# Reading the interface between a nanobody and an Mrr domain protein

Our starting design was a 113-residue nanobody, sitting across the helices, strands and loops of a type IV restriction endonuclease Mrr domain-containing protein from Nitrospirota.

Here is the target: MDNEKLMHDLIVHRLRGRYSREYSEIKVNPEGGPDIVLASHGLTMAIVEVETERSITPEKAARWKEMAHSGSRLIIMVPKASKVKAMELLWKEGIADRVGVGSYEIVISMP

And here is the starting nanobody: EVQLVESGGGVVQPGGSLRLSCVASRIDFSRSEMAWYRQTPGNQRDWLATIDTDGDTYYADSVKGRFTVSRDNAKNTVYLQMNSLRPEDTALYYCRDEIFQYWGQGTLVTVSS

Predicted complex (target, then binder):
Amino acid sequence: MDNEKLMHDLIVHRLRGRYSREYSEIKVNPEGGPDIVLASHGLTMAIVEVETERSITPEKAARWKEMAHSGSRLIIMVPKASKVKAMELLWKEGIADRVGVGSYEIVISMP
Amino acid sequence: EVQLVESGGGVVQPGGSLRLSCVASRIDFSRSEMAWYRQTPGNQRDWLATIDTDGDTYYADSVKGRFTVSRDNAKNTVYLQMNSLRPEDTALYYCRDEIFQYWGQGTLVTVSS
């Protein structure tokens, strides 16, 4: 079992629930394409990509650049520990001010 | 509709300090990650600092140790405390809602002798 994929899919699932309060049309793409597509009144408003510590790479940032030029607003969701790295990669690609950046953290409180 | 309004910019000597404020309206501020950027002519906006909804802070290497971001959710305000200012800190400073990608109009900081 690939823990990176499990974590990615969990975060996508949780985000779908949170976005359902604001968007009437939400598409989750299990294979290819943006992880989440957010739409209203038949128009795509934003696309959301969920990243993990391992997926935040220069190669992925080149893909963010392509997605940011697609006409839809791009949001990337990154682990808190990767926030600085993600911001630096966005800057290197010249898209830091065109991409929304949110963060997530998995917290396990031990008894 | 959504407005982010920066203030506190001005002229300061090298080594000086300034505190910038950004007041947000018509957003759910407590659920927003707020950030500061700056821009010089001919260049992209550079990310400086972010404060997330839990109050955790993140800094670009160029300002770490000199700049401090903070927030007051009761006032819908994010602050940037800038210490040990250098001439290269001269720029137009913007606040931004990182999640919904709203920008302020900017406040000018000039560091010169």
């Amino acid at each position: 079992m690939d823990n990176e994929k499990l974590m990615h899919d969990l975060i996508v699932h949780r985000l779908r629930g949170r976005y359902s309060r604001e968007y009437s049309e939400i598409k989750v793409n299990p294979e290819g394409g943006p992880d989440i597509v957010l739409a209203s009144h038949g128009l795509t408003m934003a696309i959301v990509e969920v990243e993990t510590e391992r997926s935040i790479t220069p190669e992925k940032a080149a893909r963010w650049k392509e997605m940011a030029h697609s006409g839809s607003r791009l949001i990337i969701m990154v682990p808190k520990a990767s926030k600085v790295k993600a911001m630096e990669l966005l800057w290197k690609e010249g898209i830091a001010d065109r991409v929304g950046v949110g963060s997530y953290e998995i917290v396990i409180s031990m008894p | 509709e959504v407005q982010l309004v920066e203030s506190g910019g001005g002229v300061v000597q090298p080594g000086g300090s300034l505190r910038l404020s950004c007041v947000a309206s018509r957003i759910d501020f407590s659920r927003s990650e707020m950030a500061w950027y700056r821009q010089t002519p001919g260049n992209q906006r550079d990310w400086l600092a972010t404060i997330d909804t839990d109050g955790d802070t993140y800094y670009a290497d160029s300002v770490k140790g000199r700049f401090t971001v903070s927030r007051d959710n009761a006032k819908n305000t994010v602050y940037l405390q800038m210490n040990s200012l250098r001439p290269e800190d001269t720029a137009l400073y913007y606040c931004r809602d990182e999640i919904f990608q709203y920008w302020g109009q900017g406040t000018l900081v000039t560091v010169s002798s």

All structures and binding outcomes here were computed, with no measurements behind them. Numbering runs sequentially along each chain and follows no antibody scheme.

Let's walk around the interface. In the binder's CDR2, Asp52, Asp54 and Asp56 formed salt bridges with target Lys80, while Tyr58 rested on target Lys83 and Val84. From CDR1, Glu33 paired with target Lys83. In CDR3, Arg96, Glu98, Phe100 and Gln101 made hydrogen bonds, mostly to the target's backbone. The framework joined in too, lying against target Met87, Trp91, Gly94 and Asp97. Each round mutated the best design so far, which we'll call the current lead.

## Round 1: R31L+D56Y

For the binder in complex with the target, R31L+D56Y was predicted to enhance affinity. Binder Arg31 had sat near target Arg21, positive beside positive, whereas leucine made no lasting contact. At binder position 56, tyrosine traded the salt bridge with target Lys80 for packing against that lysine. Less repulsion or better packing could explain the gain, but we can't separate them. Both mutations were carried forward.

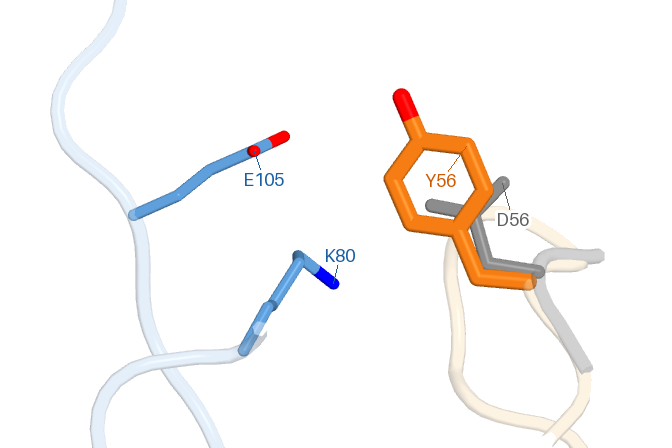
D56Y, with the old side chain in gray, the new one in orange, and target Lys80 and Glu105 in blue. Only one of the repeated predictions is pictured each time, with dashes for its possible hydrogen bonds; the text follows the consensus of the predictions, so the two can differ.

## Round 2: Y58K+F100V

With Y58K+F100V applied, binding was expected to weaken sharply relative to the current lead. Binder Tyr58 had lain against target Lys80, Lys83 and Val84, while Phe100 touched target Glu22 and hydrogen-bonded through its backbone to Arg73. The variant could not be placed reliably. A lysine among lysines invites repulsion, though either mutation might have been responsible. Neither was kept.

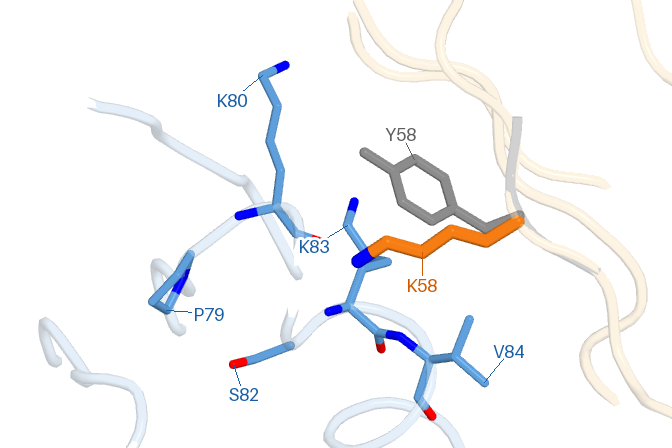
Y58K laid onto the earlier design's pose, near target Lys80, Lys83 and Val84.

## Round 3: T50Q

Carrying T50Q, the modelled complex appeared far less stable than the current lead. Binder Thr50 had only grazed target Lys83, and with glutamine no convincing arrangement emerged. So light a contact explains little, though the longer side chain may have crowded this part of the interface.

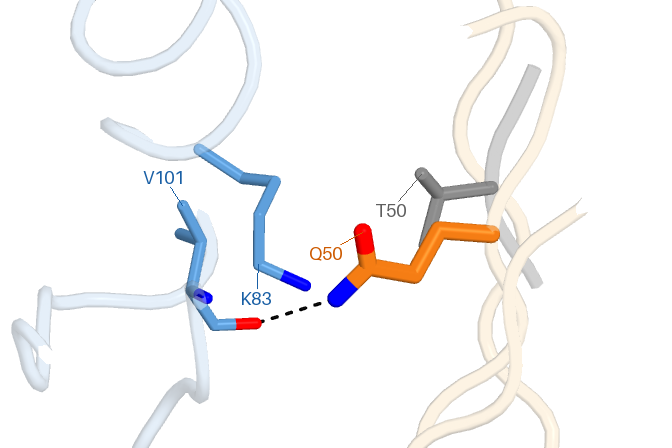
T50Q beside target Lys83 and Val101.

## Round 4: Y58H

Given Y58H, the nanobody was predicted to bind much worse. Its tyrosine had covered target Lys80, Lys83 and Val84, while the histidine variant found no dependable binding position. Histidine's smaller, more polar ring may be a poor partner for valine and the hydrocarbon stems of lysines.

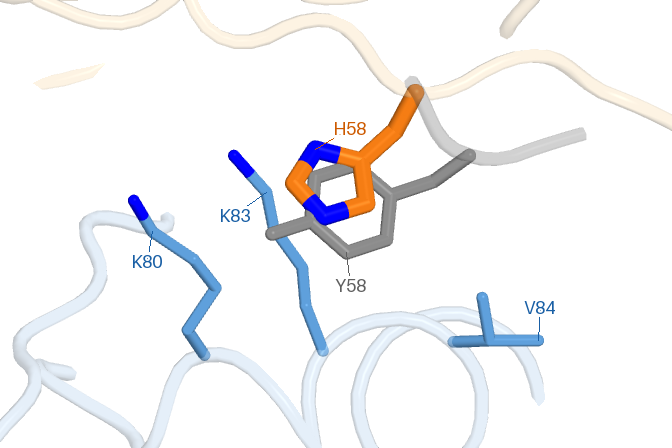
Y58H among target Lys80, Lys83 and Val84.

## Round 5: D54Y

D54Y was computed to be a strongly affinity-reducing change. Binder Asp54 had formed a salt bridge with target Lys80, although it also sat near the negative Glu105. With tyrosine, the binder's placement became uncertain. The lost charge or the added bulk could each have been the cause.

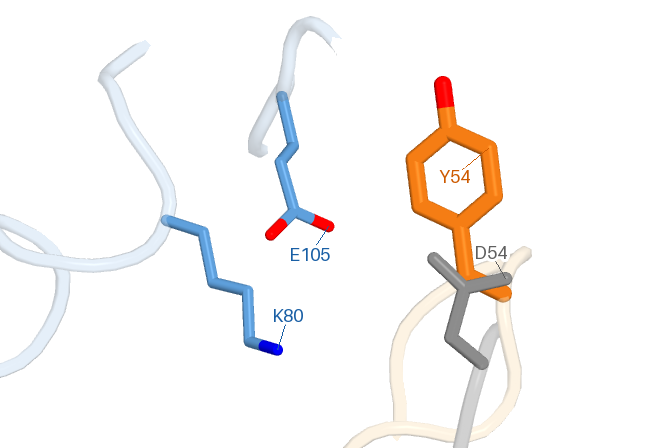
D54Y with target Lys80 and Glu105.

## Round 6: Y58F

When Y58F was applied, the predicted hold on the target weakened. Phenylalanine still leaned on target Lys80 and Lys83 but lost Val84. Elsewhere, binder Trp47 picked up target Val84, binder Thr50 settled against target Lys83, and binder Gln44 left target Gly94.

Notice that the penalty was milder than with histidine. That suggests the six-membered ring did much of the work, with tyrosine's hydroxyl adding something further. Tyr58 stayed.

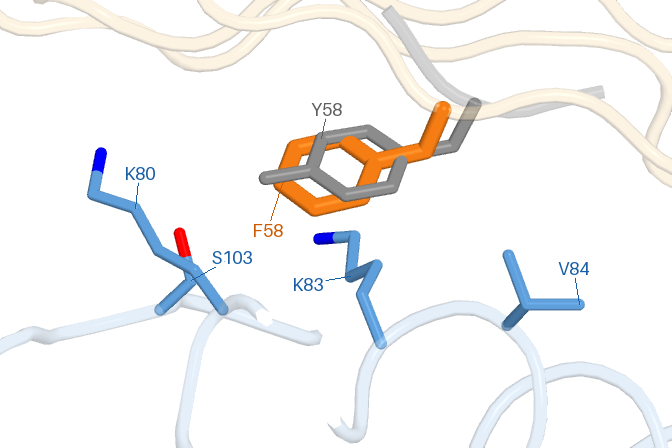
Y58F near target Lys80, Lys83, Val84 and Ser103.

## Round 7: D54L

With D54L, the computed complex looked much less stable than the current lead. Leucine could not replace the salt bridge from binder Asp54 to target Lys80, and no trustworthy binding geometry was found. Since leucine is closer to aspartate in size than tyrosine is, the missing charge became the likelier explanation.

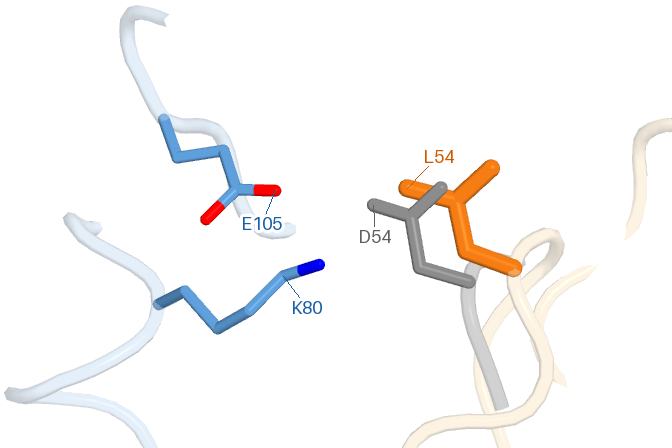
D54L beside target Lys80 and Glu105.

## Round 8: D54T

Given D54T, the nanobody was expected to bind far worse. Threonine only brushed target Lys80, where aspartate had made a salt bridge. Binder Thr50 and Gln101 gained contact with target Lys83 and Arg73, respectively, while binder Arg96 stopped resting on target Asp97. Aromatic, aliphatic and small polar replacements had now all fared badly, which points to a need for the carboxylate.

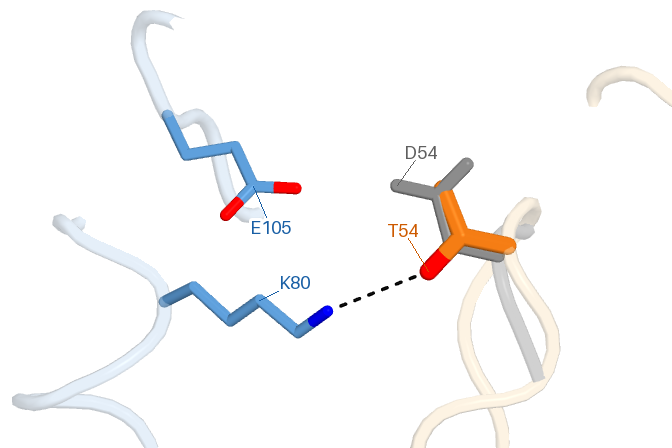
D54T near target Lys80 and Glu105.

## Round 9: Y58S

Y58S came out as a large reduction in predicted affinity. In place of a tyrosine spread over target Lys80, Lys83 and Val84, we had a short serine and no well-defined complex. Phenylalanine had offered the ring without the hydroxyl, and serine offered a hydroxyl without the ring. Apparently neither sufficed, and the ring mattered more.

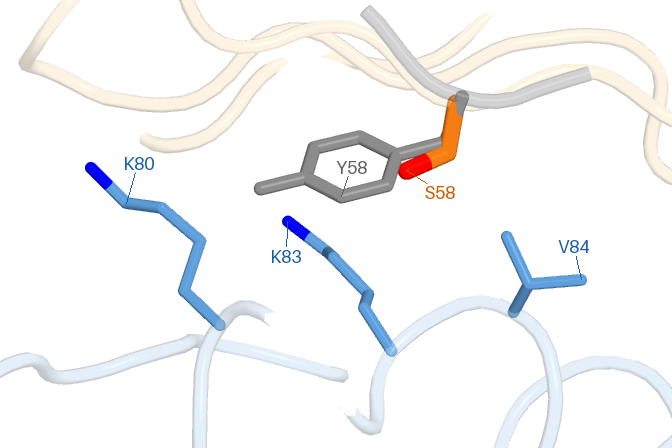
Y58S with target Lys80, Lys83 and Val84.

## Round 10: E33D

Once E33D was applied, modelled binding weakened greatly. Binder Glu33 had paired with target Lys83, lain against Gly102, and hydrogen-bonded to both the backbone and side chain of Ser103. The aspartate variant had no reliable placement. The charge was unchanged, so the likely problem was reach: aspartate is one methylene shorter.

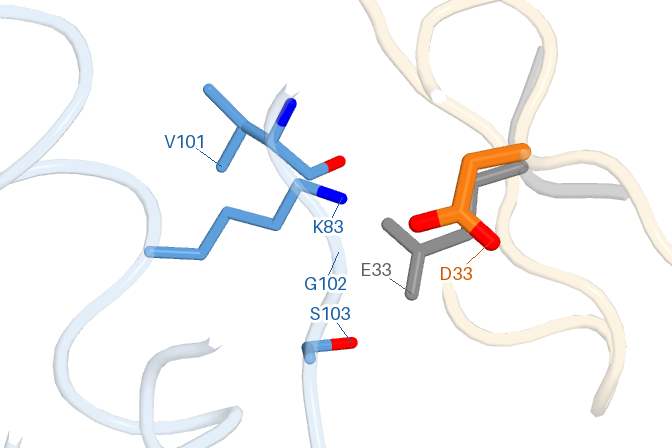
E33D facing target Lys83, Gly102 and Ser103.

## Round 11: R96K

Carrying R96K, the predicted complex appeared more stable than the current lead. Binder Arg96 had hydrogen-bonded to the target backbone at Ala96, Asp97 and Val99. Lysine kept the bonds to Ala96 and Val99 and let go of Asp97. Meanwhile, binder Glu98 and Gln101 gained hydrogen bonds to the backbone of target Val101 and Gly100, respectively, although binder Gln44 lost target Gly94 and binder Tyr58 lost target Val84.

Lysine's compact charged tip suits backbone carbonyls, and it may have let its CDR3 neighbours fit the target strand better. This variant became the current lead.

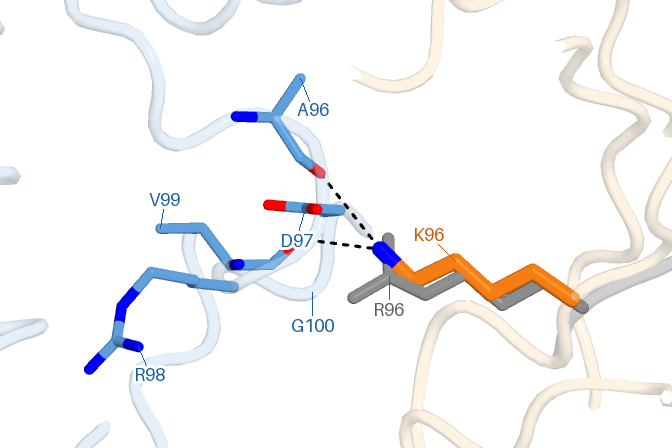
R96K along the target stretch from Ala96 to Gly100.

## Round 12: Y59F

Given Y59F, the nanobody was predicted to bind about as well as before. Either ring at binder position 59 merely skimmed target Val84, so the hydroxyl probably had little to do at the interface, unlike the one next door. The current lead kept Tyr59.

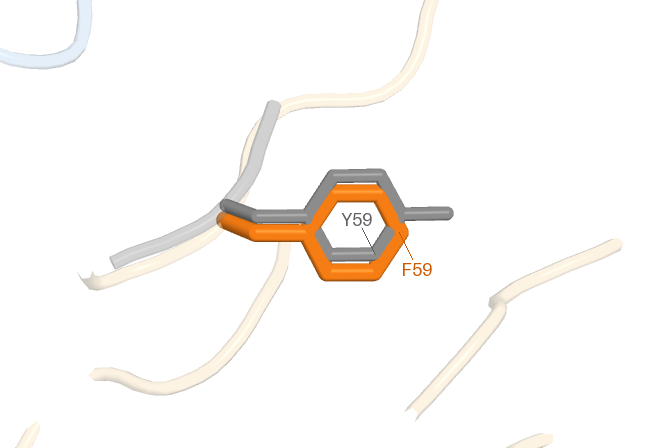
Y59F, with no target residue close enough to be drawn.

## Round 13: Y56P

Y56P was computed to lower affinity severely. By now binder Tyr56 made only glancing contact with target Lys80 and Glu105, yet the proline variant could not be positioned with confidence. Those contacts hardly account for the loss. Perhaps proline, which constrains the backbone, distorted the loop carrying binder Asp54 and Tyr58.

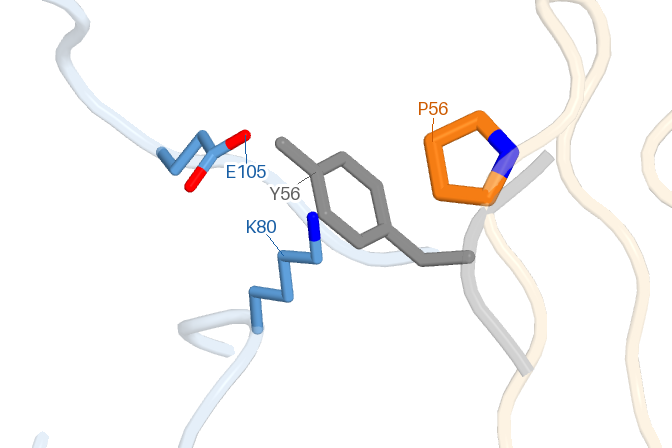
Y56P near target Lys80 and Glu105.

## Round 14: E33D+F100W

With E33D+F100W applied, the association was expected to become far weaker. Binder Glu33 had engaged target Lys83, Gly102 and Ser103, and the backbone of binder Phe100 had bonded to target Arg73. The variant gave no credible complex. E33D alone had already been very costly, so it could explain this result, and we learn little about tryptophan.

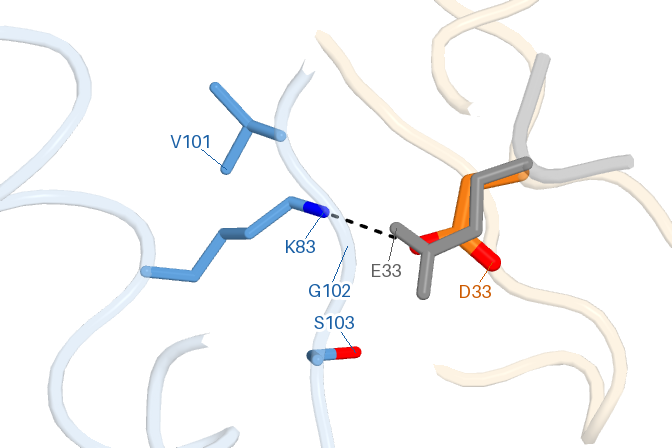
E33D with target Lys83, Val101, Gly102 and Ser103.

## Round 15: E98D

Carrying E98D, the modelled complex seemed less stable than the current lead. The side chain of binder Glu98 had hydrogen-bonded to the backbone of target Val101, whereas aspartate left only a bond between the backbones. Binder Gln101 also lost its bond to the backbone of target Leu74. Again, the shorter acid plausibly lacked the reach.

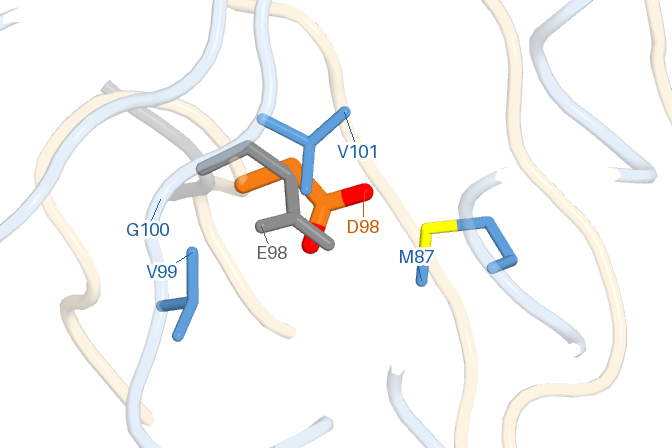
E98D beside target Met87, Val99, Gly100 and Val101.

## Round 16: D28R+E98V

Given D28R+E98V, the nanobody was predicted to bind much more poorly. Binder Asp28 had no consistent target partner, while Glu98 had bonded to the backbone of target Val101. How the variant would sit remained unresolved. Valine's side chain cannot hydrogen-bond, making E98V the natural suspect, but the charge reversal at position 28 may also have mattered.

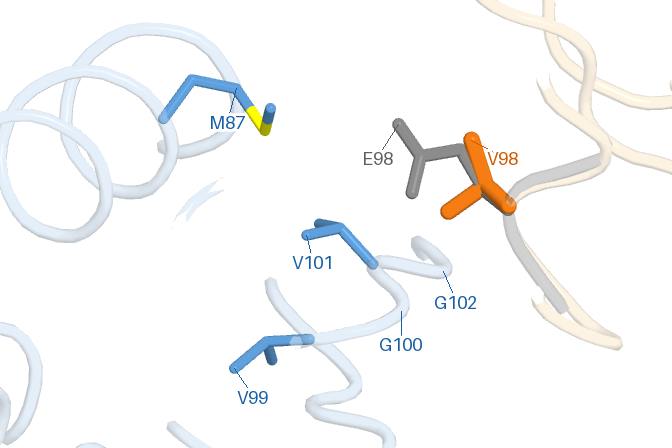
E98V laid onto the earlier design's pose, near target Met87 and Val99 through Gly102.

## Round 17: F100G

F100G was predicted to be an affinity-enhancing change. The backbone of binder Phe100 had hydrogen-bonded to target Arg73, which glycine scarcely reached. Binder Gln44 regained target Gly94. Binder Gln101 found the backbone of target Arg98, giving up its contact with Val99 and its bond to the Gly100 backbone.

These exchanges don't clearly explain the gain. Shedding the ring and freeing the backbone may have let CDR3 settle more comfortably. The mutation joined the current lead.

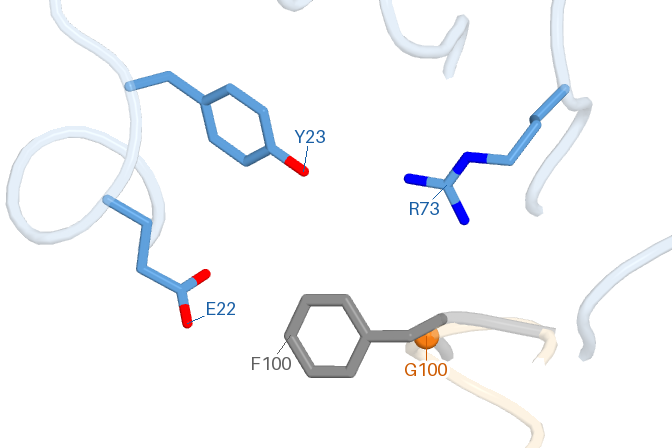
F100G near target Glu22, Tyr23 and Arg73.

## Round 18: Y58Q+I99T

When Y58Q+I99T was applied, computed binding fell steeply. Binder Tyr58 had rested on target Lys80 and Lys83, and binder Ile99 had lightly touched target Arg73, Ile75, Val101 and Gly102. The variant had no clear seat on the target. Losing the ring fits the earlier results at position 58, although we can't rule out a cost from the more polar threonine. Both mutations were dropped.

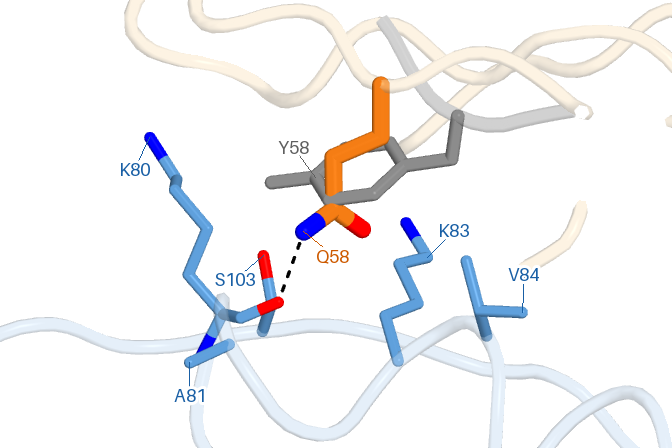
Y58Q among target Lys80, Lys83, Val84 and Ser103.

## The final design and what the target wants

The best design overall came from round 17. It carried R31L+D56Y+R96K+F100G and was predicted to bind far better than the start, with a confidently modelled interface.

Here is its sequence: EVQLVESGGGVVQPGGSLRLSCVASRIDFSLSEMAWYRQTPGNQRDWLATIDTDGYTYYADSVKGRFTVSRDNAKNTVYLQMNSLRPEDTALYYCKDEIGQYWGQGTLVTVSS

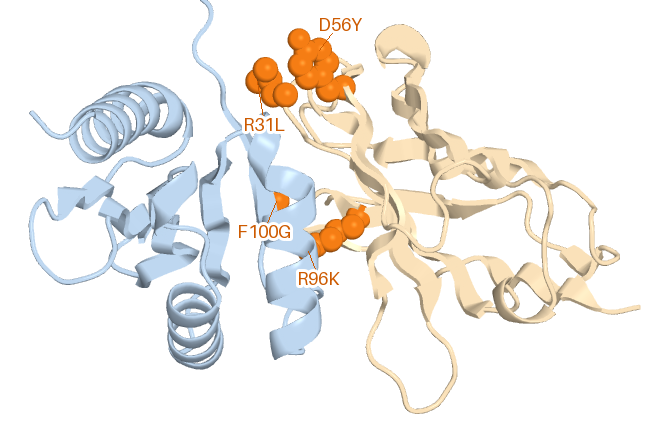
The whole final complex, with the target in pale blue, the binder in pale orange, and side chains that differ from the start as orange spheres.

So what should we take home? Around target Lys80 and Lys83, the predictions favored acids combined with aromatic packing: a full-length glutamate at binder position 33, aspartate at 54 and tyrosine at 58. Binder Asp52 also paired with target Lys80 but was never varied. Tyrosine at binder position 56 and leucine at 31 were favored as a pair.

Along the target backbone from Ala96 to Val101, the predictions preferred lysine to arginine at binder position 96 and glutamate to aspartate at 98, with glycine preferred to phenylalanine at nearby position 100. Binder Gln101 and the framework, including Gln44, Trp47 and Trp103, completed the interface, though their importance went untested.

The predictions argued against shortening the binder's glutamates at 33 and 98, neutralizing Asp54, replacing Tyr58, or putting glutamine at 50 or proline at 56. Even conservative swaps could be costly, so they favored matching this target in side-chain length and shape as well as in charge.